A binder for this site on an ankyrin repeat protein from Moumouvirus had to cover a nonpolar patch of helices while accommodating the charged and polar side chains around it. Burying hydrocarbon is generally favorable, but a polar group stripped of water needs a new partner.

Target sequence: MNSKNYFIVVEHNTFLEKKYDFTNKISEYQNNITDLFMDKDILHIYPVEYLCRFLDRGDIIYKVIFPIDNSSFNLIKHPEKEIYIANLITLGKVYCLSKRRTWKYLMSLGMNIRLDNDDALITVCSRGYLKIAKFLIKNGADINTRGSAKHHNKGMALAVAVFGNHLETTKYLIENGVKFDEGILNIAKVKGDIRLRNYLNSLNTNK

Starting nanobody sequence: QVQLVESGGGLVQPGRSLRLSCAASGYSSDRSILAWYRQAPGKQRELVASIIWNRNTAYADSVKGRFTISRDNGKNTVYLQMNSLKPEDTAVYYCNVFGSDYWGQGTQVTVSS

Computed backbone of the complex, before any changes:
């Protein structure tokens, strides 16, 4: 009996059926697990504890419901990743990642908002979800996180907020102590509208 | 160890096209921003185009509508399609992982009659 909570992550305009039966599709791969997990027609499902790792995959989530009383049901885990495939899937309630209520609910189910060096904070800043960014920081997320990519030598939340042209998120980060440099100004030159560029330049004029 | 290798530069006539490639190794594309810069002789390096992991793009005004940045899913490769080239586009083109000190060696683009 599996008591874990599973979700899919998709963009809001993705067409989805209510129920899926991948039994025949899965059997076509026999024991080739690598190719099975590369099949774009088969839904990837994520355990809630690792869900923050996959939030770059979309802005909404669906709860996954398994027919646990069906003897034909089969749940397959990727050998190296926290990614699953099932032959029989019913999609349940939909949740928007822009809503604080969604995050509170997912945390009550065991979602780790700090996973992968606060990658979730970077993701919500890139989307301009200021209320969620504040919520994550209030719950311990590092506002200066470099994220999980070790090659970064500085915090990424401000960079992606500026890249997304998110003025209010950018203001919030800077007002809460995030430093910026010529790299951030360069993003603003090519992406930011006049208000964002004016704001950043006003902070840098006497430097 | 991150390695960035630019290619696709050359000598072309005005109005022609080139496609630059940047192959990266030792680098994860998750939550990363990739960028193309250029440096003309006697000038400072300038940001030309950038692309974030979710394929959002940004362009300098001088190239907007003419240049297109793209990345290959599942590969650590970023491209710069340069159309309607002008003599003012003559420069060494570099790719860079934004927010890091890792730079490629550059590829020369020369636009001349």
């Amino acid at each position: 009996m599996n008591s874990k909570n599973y979700f899919i992550v998709v963009e809001h305009n993705t067409f989805l059926e209510k129920k899926y039966d991948f039994t025949n599709k899965i059997s076509e791969y026999q024991n080739n697990i690598t190719d099975l997990f590369m099949d774009k027609d088969i839904l990837h499902i994520y355990p809630v504890e690792y869900l923050c790792r996959f939030l770059d995959r979309g802005d909404i989530i669906y709860k996954v419901i398994f027919p646990i009383d069906n003897s034909s049901f089969n749940l397959i885990k990727h050998p190296e990743k926290e990614i699953y495939i099932a032959n029989l899937i019913t999609l349940g309630k939909v949740y928007c990642l822009s809503k604080r209520r969604t995050w509170k609910y997912l945390m009550s189910l065991g979602m780790n908002i700090r996973l992968d060096n606060d990658d979730a904070l970077i993701t919500v800043c890139s989307r301009g979800y200021l209320k969620i960014a504040k919520f994550l920081i209030k719950n311990g997320a590092d506002i200066n996180t470099r994220g999980s990519a070790k090659h970064h030598n500085k915090g990424m939340a401000l960079a992606v907020a500026v890249f997304g042209n998110h003025l209010e998120t950018t203001k919030y980060l800077i007002e809460n102590g995030v430093k910026f440099d010529e790299g951030i100004l360069n993003i603003a030159k090519v992406k930011g509208d006049i208000r964002l560029r004016n704001y950043l330049n006003s902070l840098n004029t006497n430097k | 160890q991150v390695q960035l290798v630019e290619s696709g530069g050359g000598l072309v006539q005005p109005g022609r096209s080139l496609r630059l490639s940047c192959a990266a190794s030792g680098y994860s594309s998750d939550r990363s921003i990739l960028a193309w810069y250029r440096q003309a002789p006697g000038k400072q390096r300038e940001l030309v185009a950038s692309i974030i992991w979710n394929r959002n793009t940004a362009y300098a005004d001088s190239v907007k509508g003419r240049f297109t940045i793209s990345r290959d899913n599942g590969k650590n490769t970023v491209y710069l399609q340069m159309n309607s080239l002008k003599p003012e586009d003559t420069a060494v083109y570099y790719c860079n992982v934004f927010g890091s000190d890792y730079w490629g060696q550059g590829t020369q683009v020369t636009v001349s009659s």

All structures and binding outcomes here were computational predictions, and none came from an assay. Residues are numbered sequentially along each chain, not by an antibody convention. Each candidate was made from the best design so far, called the parent, and compared with it.

## Candidate 1: N56Y and Y59K

In the binder's CDR2 loop, N56 lay against target F163, while Y59 grazed target V190. The predicted consequence of N56Y with Y59K was weakened binding. No reliable pose emerged, so neither replacement could be singled out, and the starting design remained the parent.

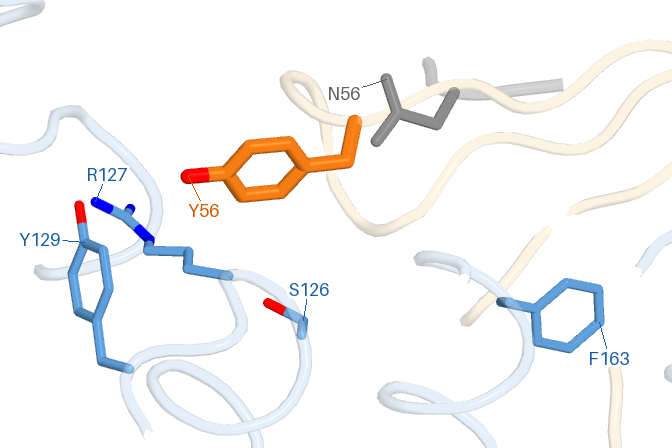
N56Y near target S126, R127, Y129 and F163, with the old side chain gray, the new one orange and target residues blue. The close-ups each come from a single predicted structure, whose polar contacts are dashed; the discussion ignores those that don't recur across predictions.

## Candidate 2: A58S

A58 in CDR2 nestled among target F163, V190 and K191. As a result of A58S, predicted affinity was lost. Serine kept only the K191 contact, suggesting that its hydroxyl suited these largely nonpolar surroundings poorly.

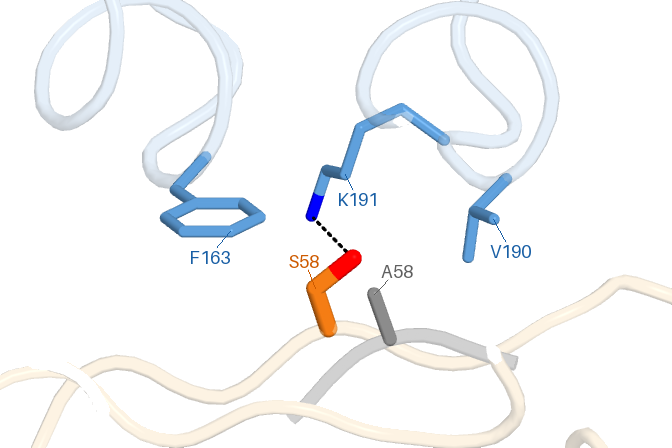
A58S beside target F163, V190 and K191.

## Candidate 3: F98D

The ring of F98 in CDR3 rested on target A159, G183 and I187. Variant F98D, assessed against the target, showed a loss in computed affinity. Aspartate left that patch and hydrogen-bonded to target H151, which probably could not repay the lost hydrophobic burial.

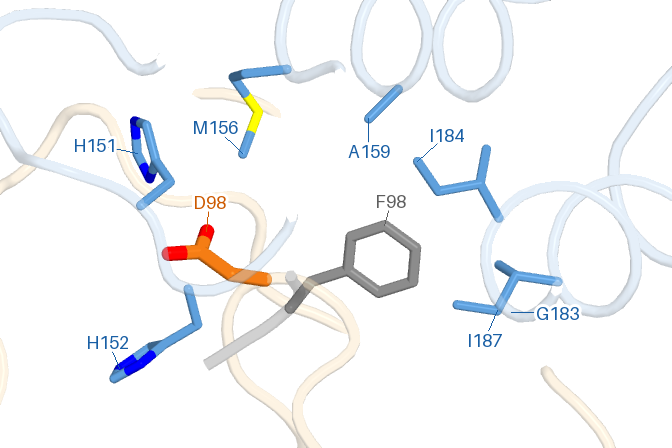
F98D with target H151, A159, G183 and I187.

## Candidate 4: F98M

F98M exchanged the same ring for a flexible nonpolar chain. Relative to the parent, modelled affinity was lowered. Methionine reached only target I187, so hydrophobicity without the ring's broad shape appeared insufficient.

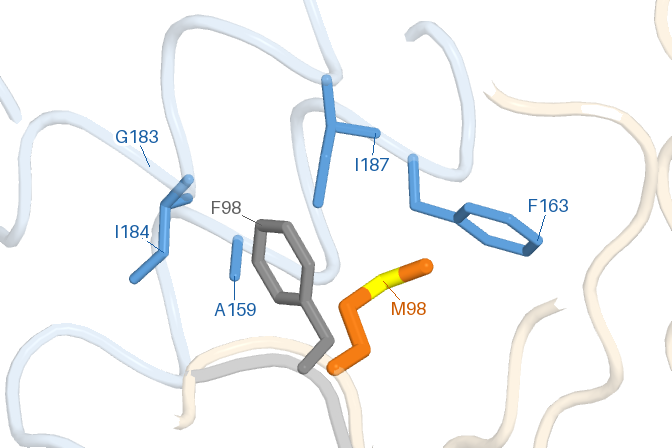
F98M with target A159, G183, I184 and I187.

## Candidate 5: Y59N

Binder Y59 made only glancing contact with target V190. The predicted consequence of Y59N was preserved binding. Asparagine brushed the same residue, and although contacts shifted elsewhere, the ring seemed dispensable. The replacement was not carried forward.

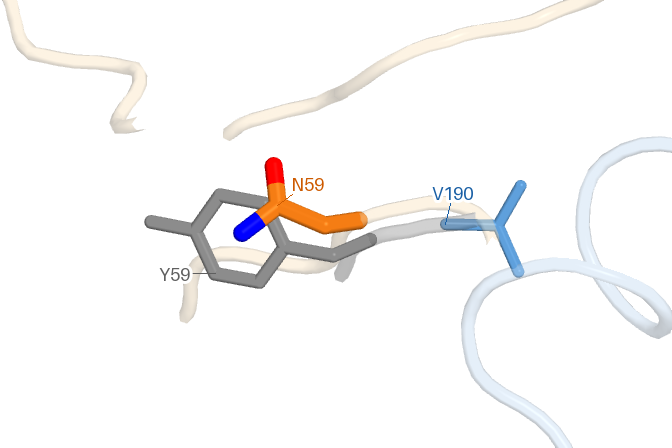
Y59N near target V190.

## Candidate 6: A58K

A58K put a long, charged side chain where the binder's alanine met target F163, V190 and K191. As a result, computed affinity fell. The candidate could not be placed with confidence, leaving crowding and repulsion from target K191 as plausible but unconfirmed causes.

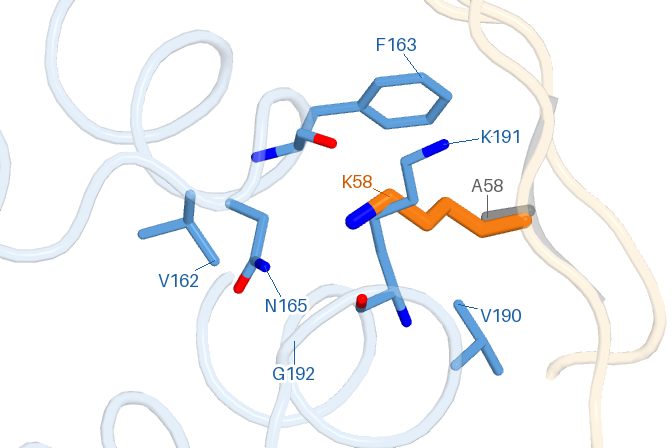
A58K laid onto the parent's pose, near target F163, V190 and K191.

## Candidate 7: S28G and S50D

S28 in CDR1 skimmed target H151, and S50 in CDR2 lightly touched target F163 and V190. The variant carrying S28G and S50D showed a loss in predicted affinity. It gave no dependable pose. A charge beside nonpolar residues or a looser CDR1 might have been responsible.

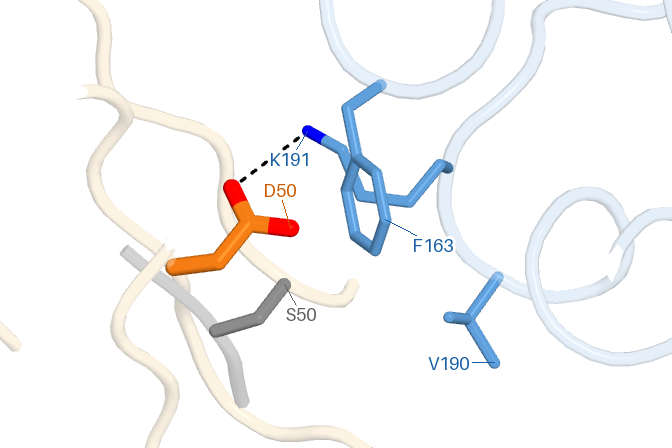
S50D near target F163, V190 and K191.

## Candidate 8: S50N

S50N placed a neutral amide where the binder's serine just reached target F163 and V190. Compared with the parent, expected affinity was lowered. Asparagine pressed against F163, but other contacts disappeared, including the backbone hydrogen bond from binder T57 to target K191. The larger side chain may have nudged the binder out of position.

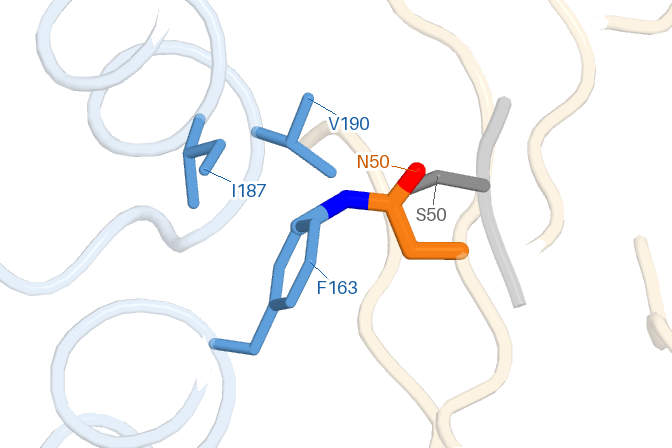
S50N with target F163, I187 and V190.

## Candidate 9: D30H and S100L

D30 in CDR1 sat near the similarly negative target D56, while S100 in CDR3 grazed target H151 and N153. The predicted consequence of D30H with S100L was strengthened binding, and this candidate became the parent.

Both new residues made only faint contact, H30 with target D119 and S148, and L100 with target H152. Binder F98 gained target I184, although binder R31 lost its salt bridge to target D56. Relief of charge repulsion was a reasonable explanation, but neither replacement was tested alone.

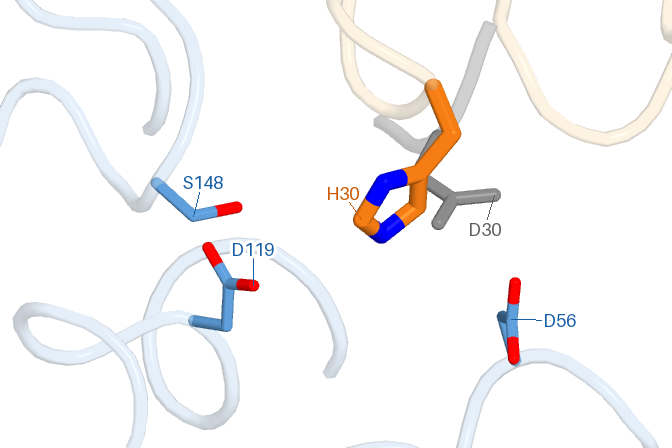
D30H near target D56, D119 and S148.

## Candidate 10: A58S

In the new parent, A58 touched target F163 and K191. As a result of A58S, much predicted affinity was lost. Serine again held only K191, consistent with a hydroxyl being a poor neighbor for the F163 ring.

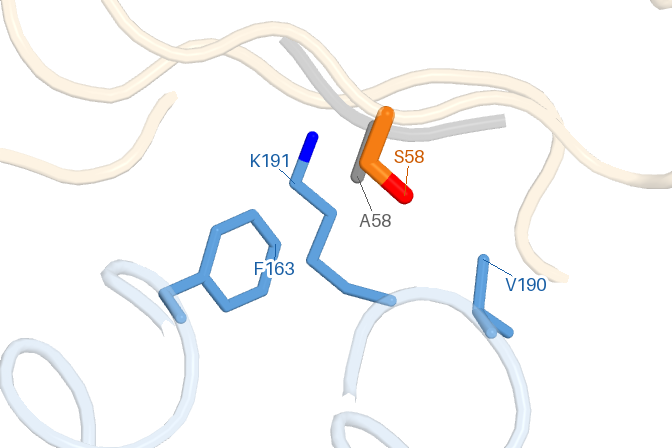
A58S among target F163, V190 and K191.

## Candidate 11: F98Y

Binder F98 now lay across target M156, A159, G183, I184 and I187. Variant F98Y showed a gain in computed affinity and became the parent.

Tyrosine traded target I187 for K154, kept the other contacts, and made a backbone hydrogen bond to target H152. Neighboring binder G99 regained its backbone pairing with target N153. Unlike aspartate or methionine, tyrosine retained the aromatic ring, and it may have seated CDR3 better against the target loop. No hydrogen bond from its hydroxyl to the target was evident.

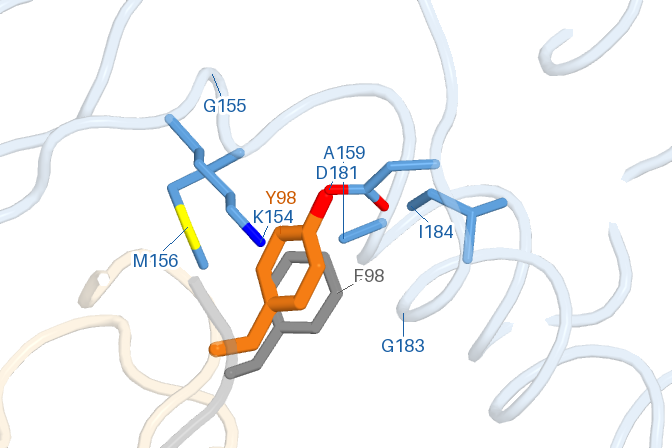
F98Y with target K154, M156, A159, D181, G183 and I184.

## Candidate 12: A58S

A58S was applied to the Y98 parent, whose alanine still met target F163 and K191. Relative to that parent, modelled affinity was sharply lowered. Serine lost F163, and binder Y98 lost its bond to target H152. The altered CDR3 evidently did not compensate for a polar residue here.

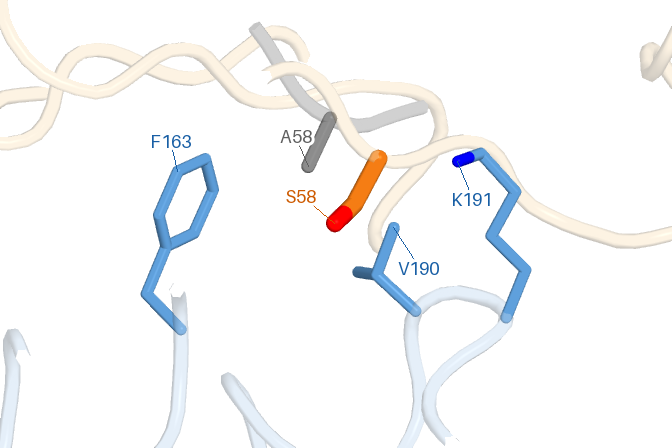
A58S alongside target F163, V190 and K191.

## Candidate 13: R31K

R31 in CDR1 formed a salt bridge with target D119 and a hydrogen bond with target T123. R31K had the predicted consequence of preserving binding. Lysine kept the salt bridge and touched target D56 but lacked the T123 bond, suggesting that positive charge mattered more than arginine's particular geometry. The parent kept arginine.

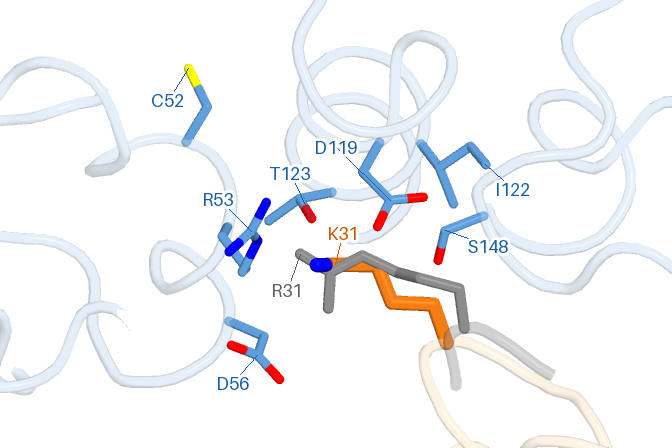
R31K near target D56, D119, I122 and T123.

## Candidate 14: R55G

R55 in CDR2 held its positive charge close to target R127. As a result of R55G, predicted affinity was gained, and the replacement was carried forward.

Glycine made no persistent target contact, and some contacts elsewhere lapsed, including that of binder N56 with target F163. The benefit therefore probably came from removing repulsion, though glycine's backbone freedom could also have helped the loop.

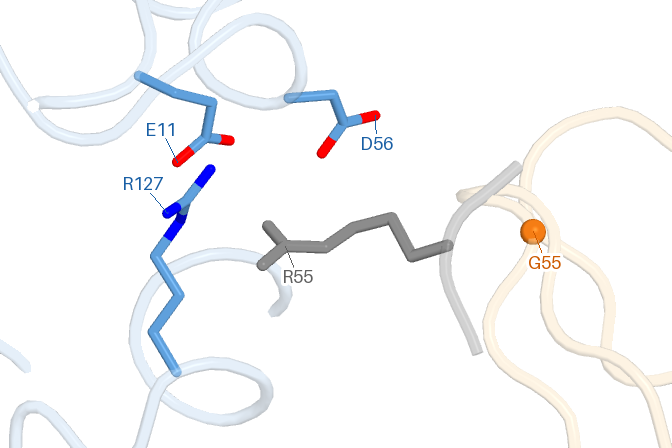
R55G near target E11, D56 and R127.

## Candidate 15: I33V and L100D

I33 in CDR1 fitted against target M156, A159 and F163, and L100 in CDR3 leaned on target H151. The variant combining I33V and L100D showed a large loss in computed affinity.

The shorter valine touched target V160 and F163 but missed M156 and A159, while aspartate only brushed target H151 and N153. Both replacements reduced nonpolar contact, so either or both could have contributed.

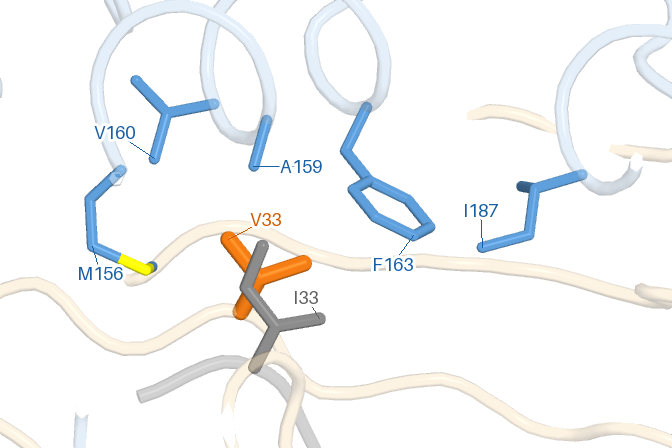
I33V with target M156, A159, V160 and F163.

## Candidate 16: R31M and A58S

In this parent, R31 formed salt bridges with target D56 and D119, and A58 contacted target F163, V190 and K191. With R31M and A58S together, expected affinity dropped far below the parent's.

Methionine lay against target D119, I122 and T123 but could form no salt bridge, and serine lost target F163. Because A58S had been damaging by itself, the cost of removing the charge remained unknown.

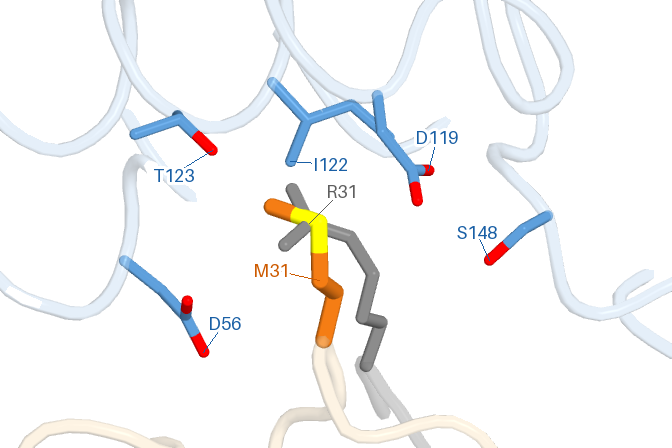
R31M near target D56, D119, I122 and T123.

## Candidate 17: A58S

A58S was then made alone, at the same meeting point of target F163, V190 and K191. The predicted consequence was greatly weakened binding.

This time serine kept all those neighbors, although binder Y37 parted from target N186 and binder I52 from target V160. Lost local contact thus could not explain every serine result. The cost of burying a hydroxyl in a tight, nonpolar space fitted them better.

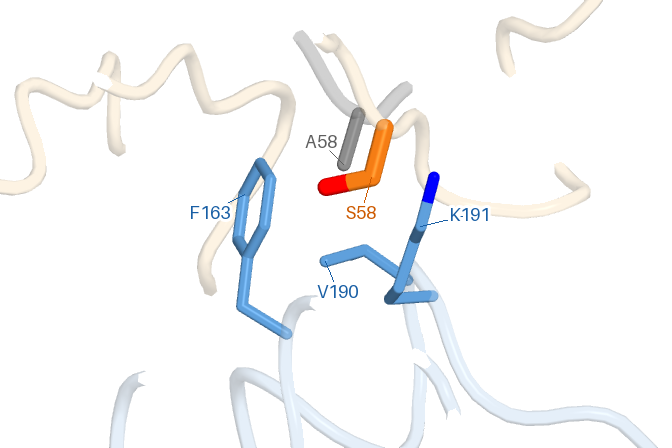
A58S with target F163, V190 and K191.

## Candidate 18: T57L

T57 in CDR2 hydrogen-bonded to target K191 through its backbone. As a result of T57L, modelled affinity was lost, and the parent was retained. Leucine kept that bond, while contacts elsewhere were both gained and lost, so the interface offered no clear explanation.

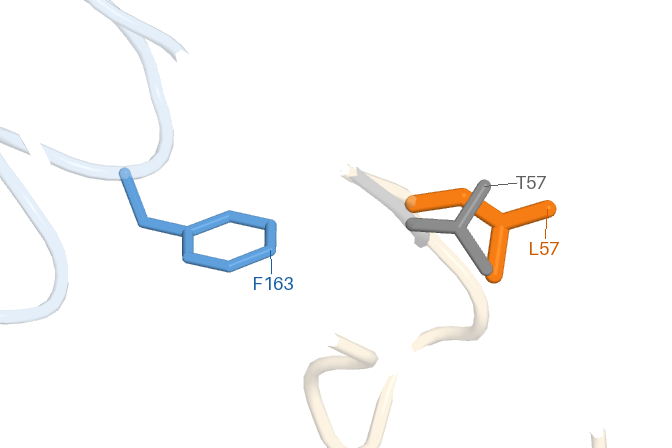
T57L near target F163.

## The resulting design

The best design overall was candidate 14, which carried D30H, R55G, F98Y and S100L. It was predicted to bind far better than the starting nanobody, with a confidently modelled interface.

Final sequence: QVQLVESGGGLVQPGRSLRLSCAASGYSSHRSILAWYRQAPGKQRELVASIIWNGNTAYADSVKGRFTISRDNGKNTVYLQMNSLKPEDTAVYYCNVYGLDYWGQGTQVTVSS

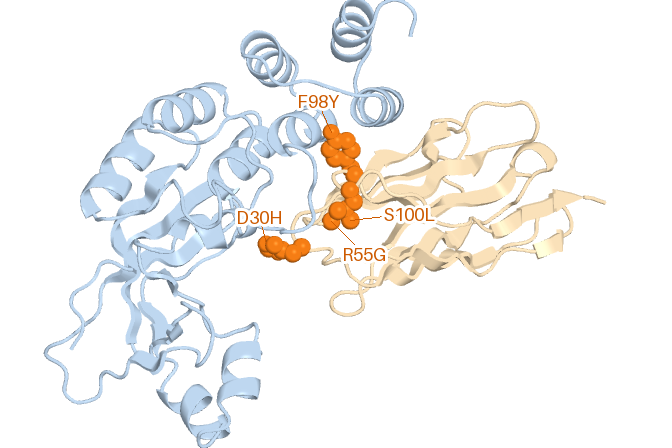
The final complex, with the target pale blue, the binder pale orange and side chains that differ from the start as orange spheres.

The predictions favored a closely fitted nonpolar core. Binder I33, I52 and W53 covered the target surface around M156, A159, V160 and F163. Binder position 98 did best with an aromatic ring, tyrosine above phenylalanine, and position 58 with small, nonpolar alanine. Framework residues Y37 and L47 met target N186, while the backbones of binder T57 and G99 bonded to target K191 and N153, respectively.

At the rim, the predictions favored complementary charge: arginine or lysine at binder position 31 facing target D119, and glycine over arginine at position 55 near target R127. Histidine at binder position 30 and leucine at 100 were supported only as a pair. The changes to avoid in the binder were serine or lysine at 58, loss of the ring at 98, asparagine at 50, leucine at 57, and I33V combined with L100D.